# Review of a minibinder against an actinomycete phosphopantetheine-binding protein

Target sequence: MTESIAIDFDTVYTLVRNVLVDLGVDGDEFHADAKFDDLDVDSLDIADLMTAIKKEYGIEIPRNELAGVTVRGFVDRVLGSAA

Starting binder sequence: SPPSNFSPEERDQIISDFRAELEVKIERAIANPGFLGRILQAALKFARRLKERGFDDLLRRVIEILREFAREYRGYPEVAAVLRRALAEIQN

Computed backbone of the complex, before any changes:
């Protein structure tokens, strides 16, 4: 049994990637330094992502925290709240 | 129990954010006509997703927004034409 399998950067990053790619985001454009503003995500995609984060980690992140934020920045924000 | 998806407040926010994002795309397309296609893509993707999930109330609100913008931006014929094309495709 690994001590932190549910909550580390790679686990959260993979969840975010899988959710957005399943919603139609181009996986080739998805990387840690990409800004959400540049990934062609719409407000429904964001709502679905926030639902997935809440389901998995029990946290709610305000939608306005995605303005100007990279994927890395968002993942770090999730990690900081899920602890 | 409540629906598994979005509360009324979340639905209002989803539509408000869609309107704001579409307005940004329109303004970019006015500055650079190479962005015209992104207006159409965004509207059709959003509407398709609403149809697939049976969100008829949200879809009606999207249609209203597109009609509003087509009127508001009629001074920019290429933008208005793209918005009217989106409306025609969504309502077929």
């Amino acid at each position: 049994m690994t001590e932190s399998i549910a909550i580390d950067f790679d686990t959260v990053y993979t969840l975010v990637r899988n959710v957005l790619v399943d919603l139609g985001v181009d996986g080739d454009e998805f990387h840690a330094d990409a800004k959400f503003d540049d990934l062609d995500v719409d407000s429904l995609d964001i709502a679905d992502l926030m639902t997935a984060i809440k389901k998995e980690y029990g946290i709610e992140i305000p939608r306005n925290e995605l303005a100007g934020v990279t994927v890395r920045g968002f993942v770090d924000r999730v990690l900081g709240s899920a602890a | 129990s409540p629906p598994s998806n979005f509360s009324p407040e979340e639905r209002d926010q989803i539509i408000s954010d869609f309107r704001a994002e579409l307005e940004v795309k329109i303004e970019r397309a006015i500055a650079n006509p190479g962005f015209l296609g992104r207006i159409l893509q965004a509207a059709l993707k959003f509407a398709r997703r609403l149809k697939e999930r049976g969100f008829d109330d949200l879809l009606r609100r999207v249609i209203e927004i597109l009609r509003e913008f087509a009127r508001e931006y009629r001074g920019y014929p290429e933008v208005a034409a793209v918005l009217r094309r989106a409306l025609a495709e969504i309502q077929n």

The target was a phosphopantetheine-binding protein from Actinomycetes, or possibly one domain of it. Its site was strongly acidic, with Asp37, Asp38, Asp40, Asp42, Asp45 and Asp48 accompanying a small nonpolar patch formed by Leu44 and Ala47.

The 92-residue starting binder covered that patch with Phe6 from a loop, Ile14 from helix 1, and Phe46 and Arg49 from helix 2. Its Lys45, Arg49 and Arg53 formed salt bridges in the region of target Asp45 and Asp48, while its Asp17 paired with target Arg63.

All structures here, and every gain, loss or lack of effect, were computed rather than measured. Substitutions always refer to the binder, and each candidate was built on and compared with the template, the best design up to that point.

## The binder loop and the patch around target Leu44

Phe6Tyr + Gln41Lys was predicted to be helpful. Binder Phe6 had rested against target Leu44 and Ala47. Tyrosine kept the Ala47 contact and added hydrogen bonds to the backbone of Ala47 and Asp48 and to the side chains of Asp48 and Thr51. Binder position 41, in helix 2, had no lasting contact before or after. The new hydroxyl was therefore the more obvious explanation, although the substitutions were not separated. This candidate became the template.

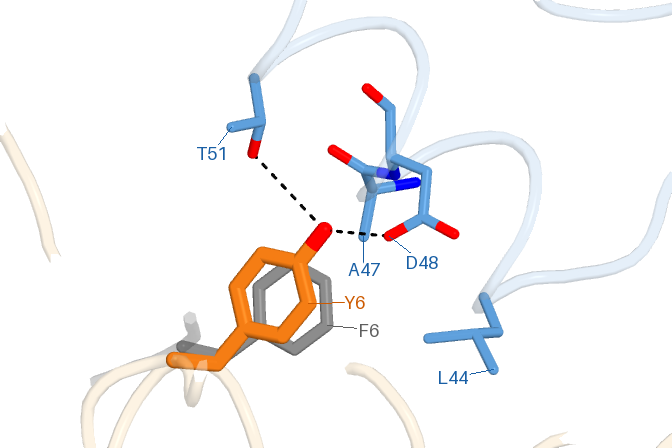
Phe6Tyr, with the old side chain in gray, the new one in orange, and target Leu44, Ala47, Asp48 and Thr51 in blue. Each close-up shows one of several predicted models, with close polar atoms joined by dashes; the description keeps to bonds found in a majority of the models.

Tyr6Gln was predicted to be severely damaging, and the binder could no longer be placed reliably on the target. Glutamine can form hydrogen bonds, but it is shorter and more flexible than tyrosine. The position probably needed a ring that could both cover target Ala47 and hold a polar group near Asp48 and Thr51. The template kept Tyr6.

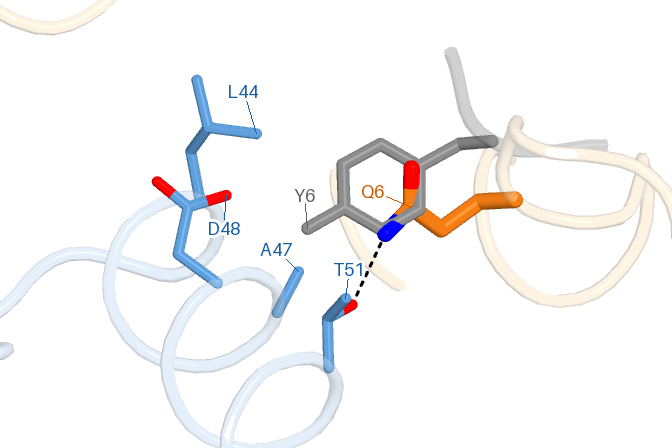
Tyr6Gln beside target Leu44, Ala47, Asp48 and Thr51.

In helix 2, Arg53Leu was predicted to be very harmful. The salt bridge to target Asp48 disappeared, and the leucine only grazed target Leu44. Binder Leu50 gained contact with Leu44, but binder Tyr6 lost its hydrogen bonds to target Thr51 and the Ala47 backbone. Extra nonpolar contact apparently could not replace a charge pair that may also have steadied the loop's position. Arg53 stayed.

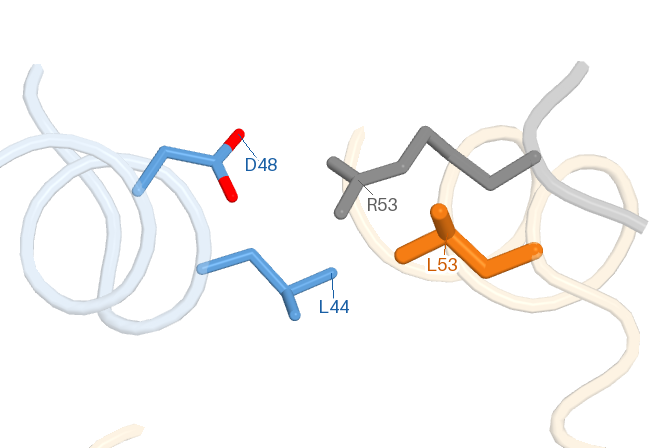
Arg53Leu with target Leu44 and Asp48.

The candidate carrying Pro2Tyr + Phe46Ile was predicted to be highly damaging and was set aside. In the template, loop residue Pro2 had made no regular contact, whereas Phe46 lay against target Asp42 and Leu44. The new complex was too uncertain to interpret. A smaller, branched isoleucine may have covered that surface poorly, but a contribution from position 2 could not be excluded.

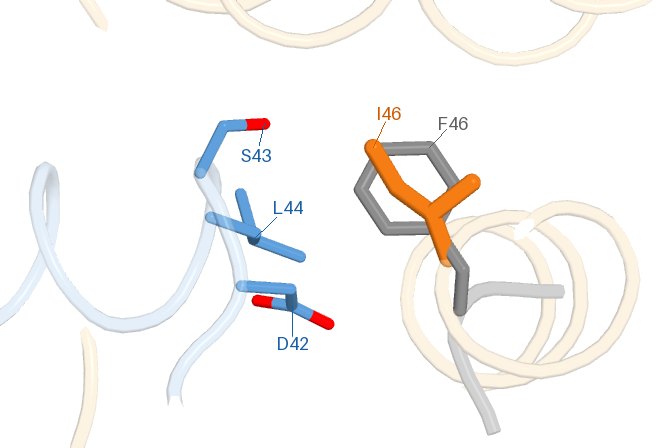
Phe46Ile near target Asp42, Ser43 and Leu44.

Pro2Leu + Ile14Glu was also predicted to do great harm, leaving no dependable binding arrangement. Binder Ile14 had made a backbone hydrogen bond to target Ser43 and nestled against Leu44 and Ala47. Glutamate would bring a negative charge onto a nonpolar patch in acidic surroundings, a plausible cause, though again Pro2 changed too. Neither substitution was kept.

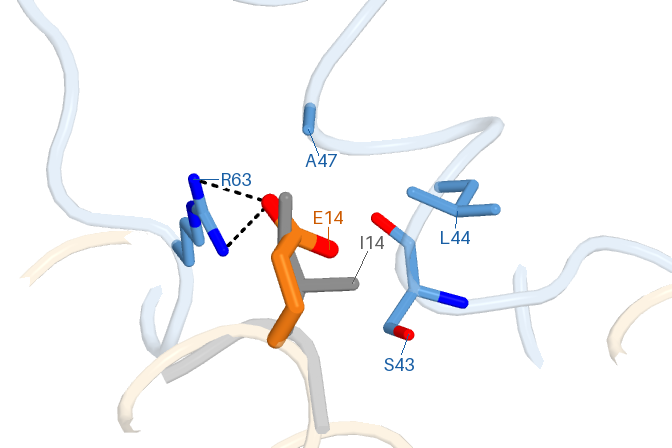
Ile14Glu with target Ser43, Leu44, Ala47 and Arg63.

Together, Tyr6Phe + Arg53Lys were predicted to be harmful. Phenylalanine touched target Leu44 and Ala47 but gave up the tyrosine's hydrogen bonds. Lysine preserved the salt bridge to target Asp48 and leaned on Leu44, while binder Ile14 lost its contact with that leucine. The missing hydroxyl was a reasonable explanation, though the lysine was never tested alone. The template stood.

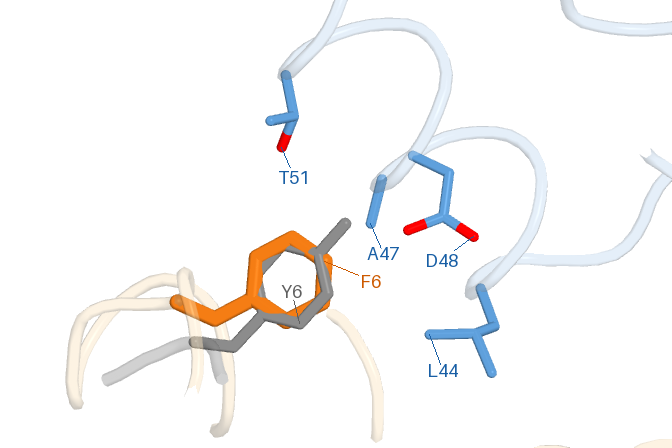
Tyr6Phe against target Leu44, Ala47, Asp48 and Thr51.

Tyr6Phe + Pro8Ala + Lys41Gln + Arg60Glu was predicted to be damaging and was dropped. Binder position 6 again lost its hydrogen bonds and made only nonpolar contact with target Leu44 and Ala47. Binder positions 8, 41 and 60, in helices 1, 2 and 3 respectively, had no persistent target partner in either form. This was consistent with a useful hydroxyl, although indirect effects of the other substitutions remained possible.

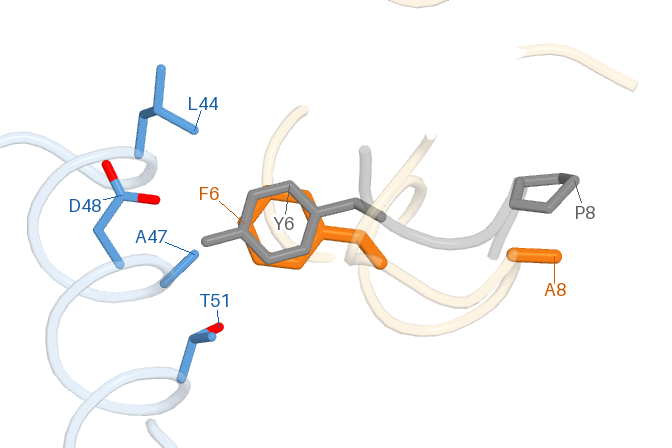
Tyr6Phe + Pro8Ala, shown with target Leu44, Ala47, Asp48 and Thr51.

For Ile14Glu + Phe46Tyr + Arg53Ile + Phe55Gln, the predicted effect was severely harmful, and no trustworthy complex emerged. The set altered the binder's packing residues Ile14 and Phe46, removed the charge facing target Asp48, and replaced a loop phenylalanine that had just brushed target Leu44. With so much of the interface disturbed, no single cause could be assigned, and nothing was carried forward.

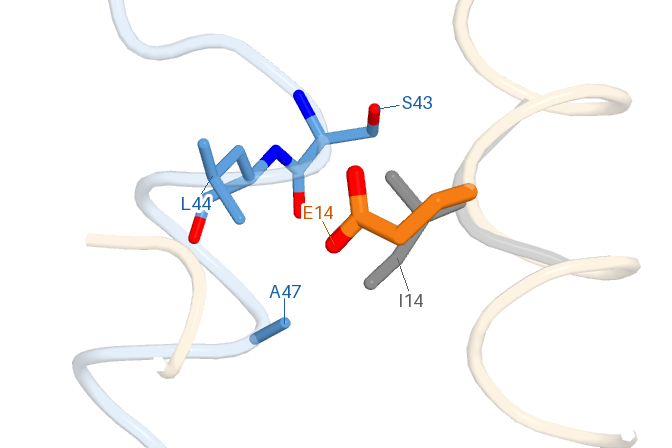
Ile14Glu, with the variant laid onto the earlier design's pose, beside target Ser43, Leu44 and Ala47.

## Binder helix 1 and the surface around target Arg63, Asp37 and Asp38

Gln13Phe was predicted to be strongly damaging. The glutamine had lain against target Arg63, and phenylalanine extended this contact to Ile46, Ala47 and Met50. Binder Glu10 and Asp17 gained hydrogen bonds to target Thr51 and Ser43, respectively. However, binder Tyr6 shifted its packing from target Ala47 to Leu44 and lost its hydrogen bonds to the Ala47 and Asp48 backbone. The new ring may have competed with Tyr6 for space, so that a broader contact displaced a more valuable one. Gln13 was retained.

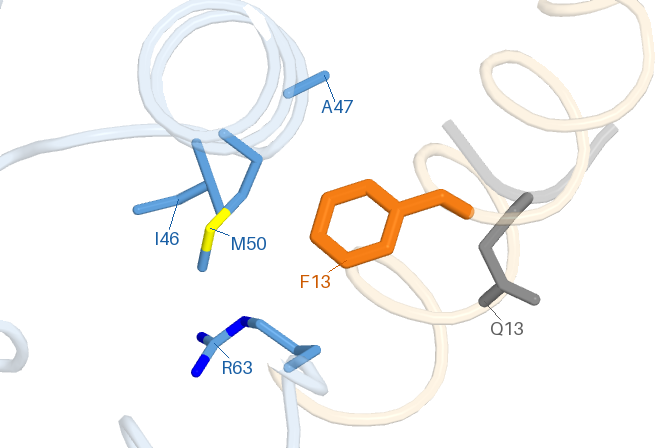
Gln13Phe among target Ile46, Ala47, Met50 and Arg63.

Farther along helix 1, Val24Arg was predicted to be advantageous. Valine had made no sustained contact, whereas the longer, positive arginine formed a salt bridge with target Asp37. Binder Arg28 also paired with target Asp38, binder Lys41 paired with target Asp40, and Tyr6 added packing against target Leu44. The arginine seemed to draw this end of the binder onto the acidic edge of the site. This candidate became the template.

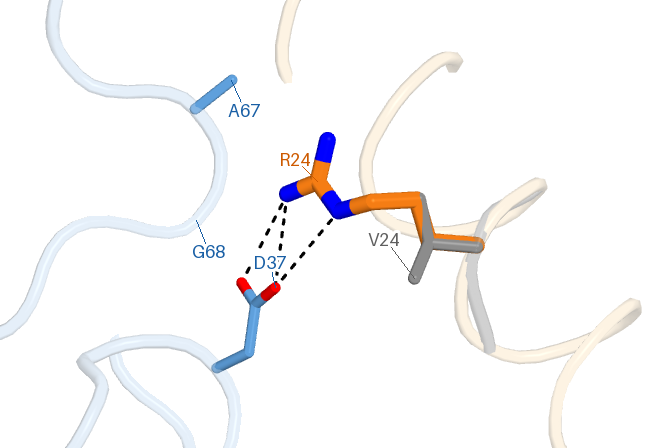
Val24Arg, with the old binder laid onto the new pose, near target Asp37, Ala67 and Gly68.

Glu21Asp + Arg38His + Lys45Pro + Arg53Lys was predicted to be very harmful, with no credible placement of the binder. In the template, Glu21 had touched target Asp42, while Arg38 and Arg53 paired with target Asp38 and Asp48. Binder Lys45 had bridged target Asp42 and Asp45 and hydrogen-bonded to the Asp40 backbone. Lost positive charge and a proline inside helix 2 were both likely liabilities, but their shares were unknown. The set was discarded.

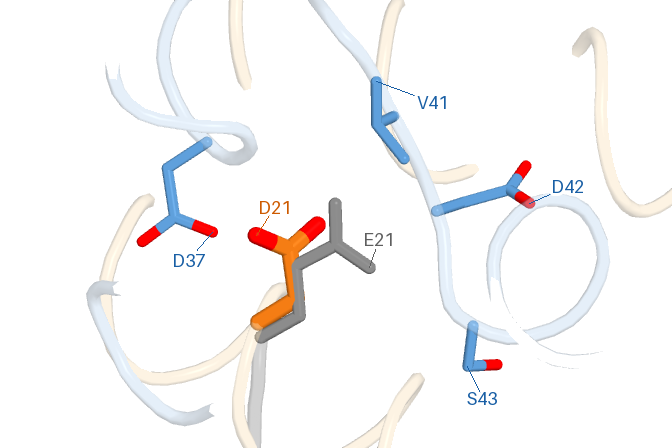
Glu21Asp, overlaid on the earlier design's pose, with target Asp37, Val41, Asp42 and Ser43.

The pair Arg28Glu + Phe55Lys was predicted to be highly damaging and likewise gave no reliable complex. Reversing the charge at binder position 28 would turn attraction to target Asp38 into repulsion, and lysine at position 55 would put a charge near target Leu44. Either could have contributed, and the template was unchanged.

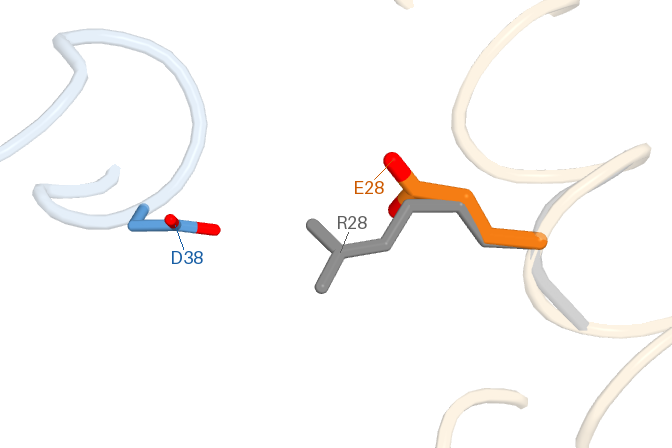
Arg28Glu, overlaid on the earlier design's pose, opposite target Asp38.

On its own, Glu21Lys was predicted to be harmful. The residue exchanged its contact with target Asp42 for a salt bridge to Asp37, but binder Arg28 lost its bridge to target Asp38. Since binder Arg24 already engaged Asp37, another positive side chain may simply have crowded an occupied partner. The lysine was not adopted.

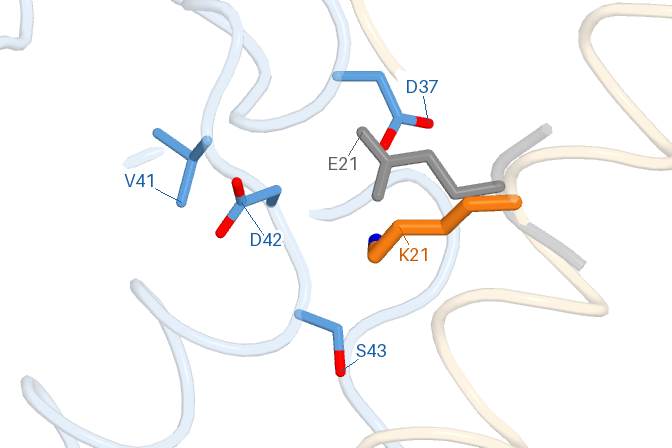
Glu21Lys near target Asp37, Val41, Asp42 and Ser43.

## Binder helix 3, the loop and the middle of helix 1

Leu58Asn, in helix 3, was predicted to be tolerated, leaving the design about level with the template. Neither side chain engaged the target consistently, which probably explained the neutral result. Binder Gln13 lost its contact with target Arg63 at no evident cost. The template kept Leu58.

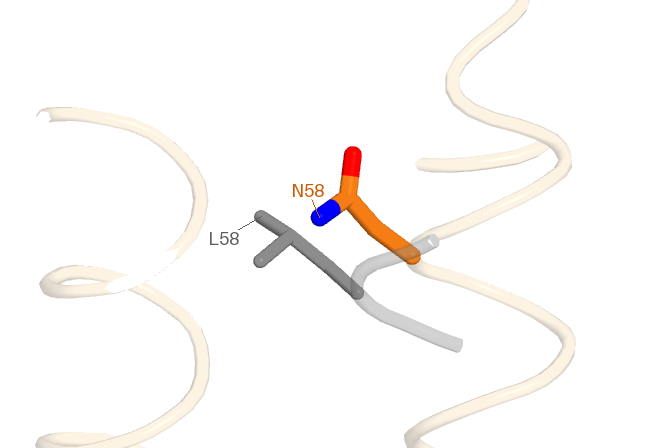
Leu58Asn, with no target residue close enough to be drawn.

Tyr6Met + Glu21Asp + Lys25Arg + Phe46Val was predicted to be severely damaging, and the binder's position became uncertain. Methionine lacked the hydroxyl of Tyr6, and valine offered less surface than Phe46 to target Asp42 and Leu44. Binder Glu21 had also contacted Asp42, while Lys25 had only skimmed target Asp37 and Asp40. Loss of the aromatic residues was a plausible but unproven cause. The candidate was rejected.

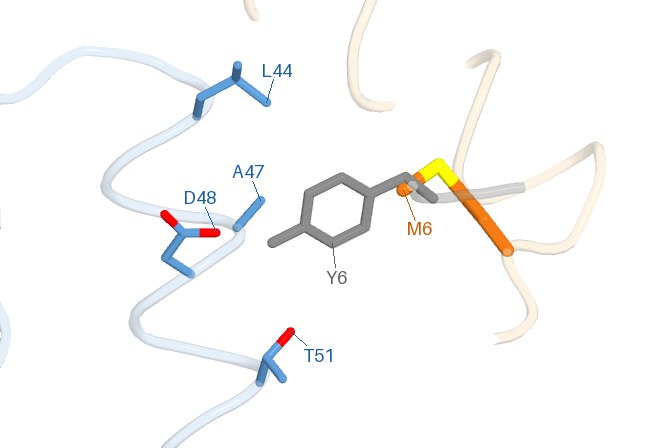
Tyr6Met beside target Leu44, Ala47, Asp48 and Thr51.

The combination Tyr6Val + Glu21Gln + Lys25Leu + Arg38Pro was predicted to be very harmful and yielded no interpretable complex. Valine could not supply the tyrosine's side-chain hydrogen bonds, and proline would remove the bridge to target Asp38 while possibly distorting helix 2. The effects at binder positions 21 and 25 could not be read separately. The template remained in place.

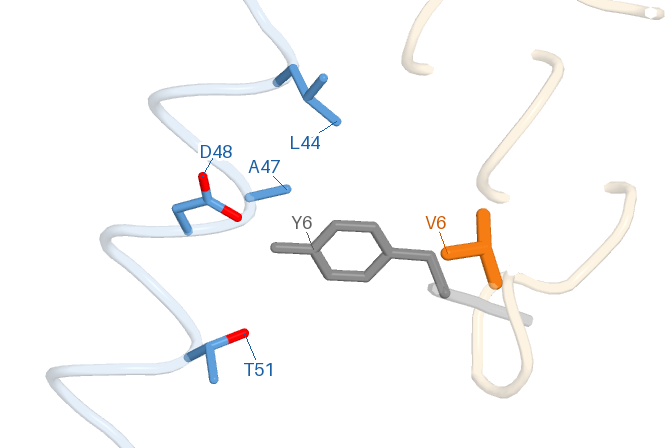
Tyr6Val with target Leu44, Ala47, Asp48 and Thr51.

Phe18Trp + Glu21Gln + Lys25His + Phe69Tyr was predicted to be helpful. Where binder Glu21 had lain against target Asp42, glutamine hydrogen-bonded to target Asp37 and the Val41 backbone. Binder Arg38 also gained a hydrogen bond to the Asp37 backbone. Elsewhere in the binder, Trp18 only grazed target Ser43, as Phe18 had, His25 kept a marginal contact with Asp37 alone, and position 69 in helix 3 remained unengaged. Replacing an acid with a neutral amide among aspartates may have relieved repulsion, but the gain belonged to the whole set, which was carried forward.

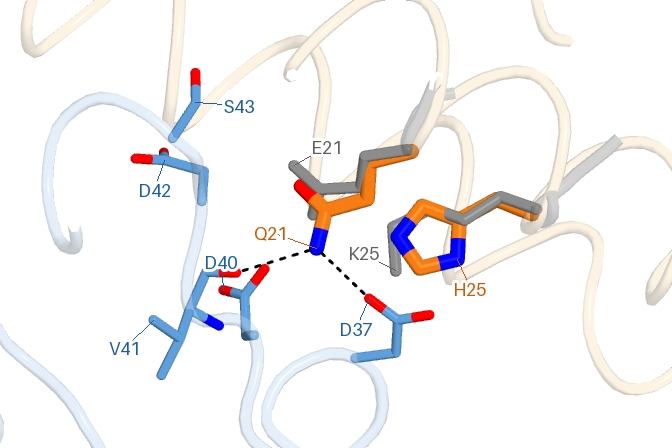
Glu21Gln + Lys25His near target Asp37, Asp40, Val41, Asp42 and Ser43.

## The interface as a whole

That candidate was the best overall, with a confidently modelled interface and a large predicted advantage over the start. It carried Phe6Tyr + Phe18Trp + Glu21Gln + Val24Arg + Lys25His + Gln41Lys + Phe69Tyr.

Final binder sequence: SPPSNYSPEERDQIISDWRAQLERHIERAIANPGFLGRILKAALKFARRLKERGFDDLLRRVIEILREYAREYRGYPEVAAVLRRALAEIQN

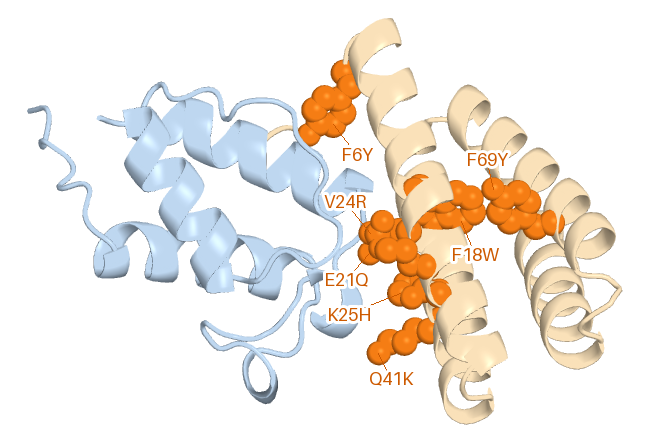
The final complex, with the target in pale blue, the binder in pale orange and the side chains that differ from the start as orange spheres.

The predictions favored a compact nonpolar center, with binder Ile14 and Phe46 covering the region of target Leu44. Beside it they favored tyrosine at position 6, whose ring met Leu44 and Ala47 while its hydroxyl reached Asp48 and Thr51.

Around that center, they favored long, positive side chains matched to the target's acids: Arg24 to Asp37, Arg28 and Arg38 to Asp38, Lys45 to Asp42 and Asp45, Arg49 to Asp45, and Arg53 to Asp48. Positive charge did not help everywhere, since lysine at position 21 was harmful and the best design held a neutral glutamine there.

Single substitutions also argued against glutamine at position 6, a bulky ring at 13 and leucine in place of the charge at 53. Less certainly, combined substitutions argued against acids at 14 or 28, smaller branched residues at 46 and prolines in helix 2.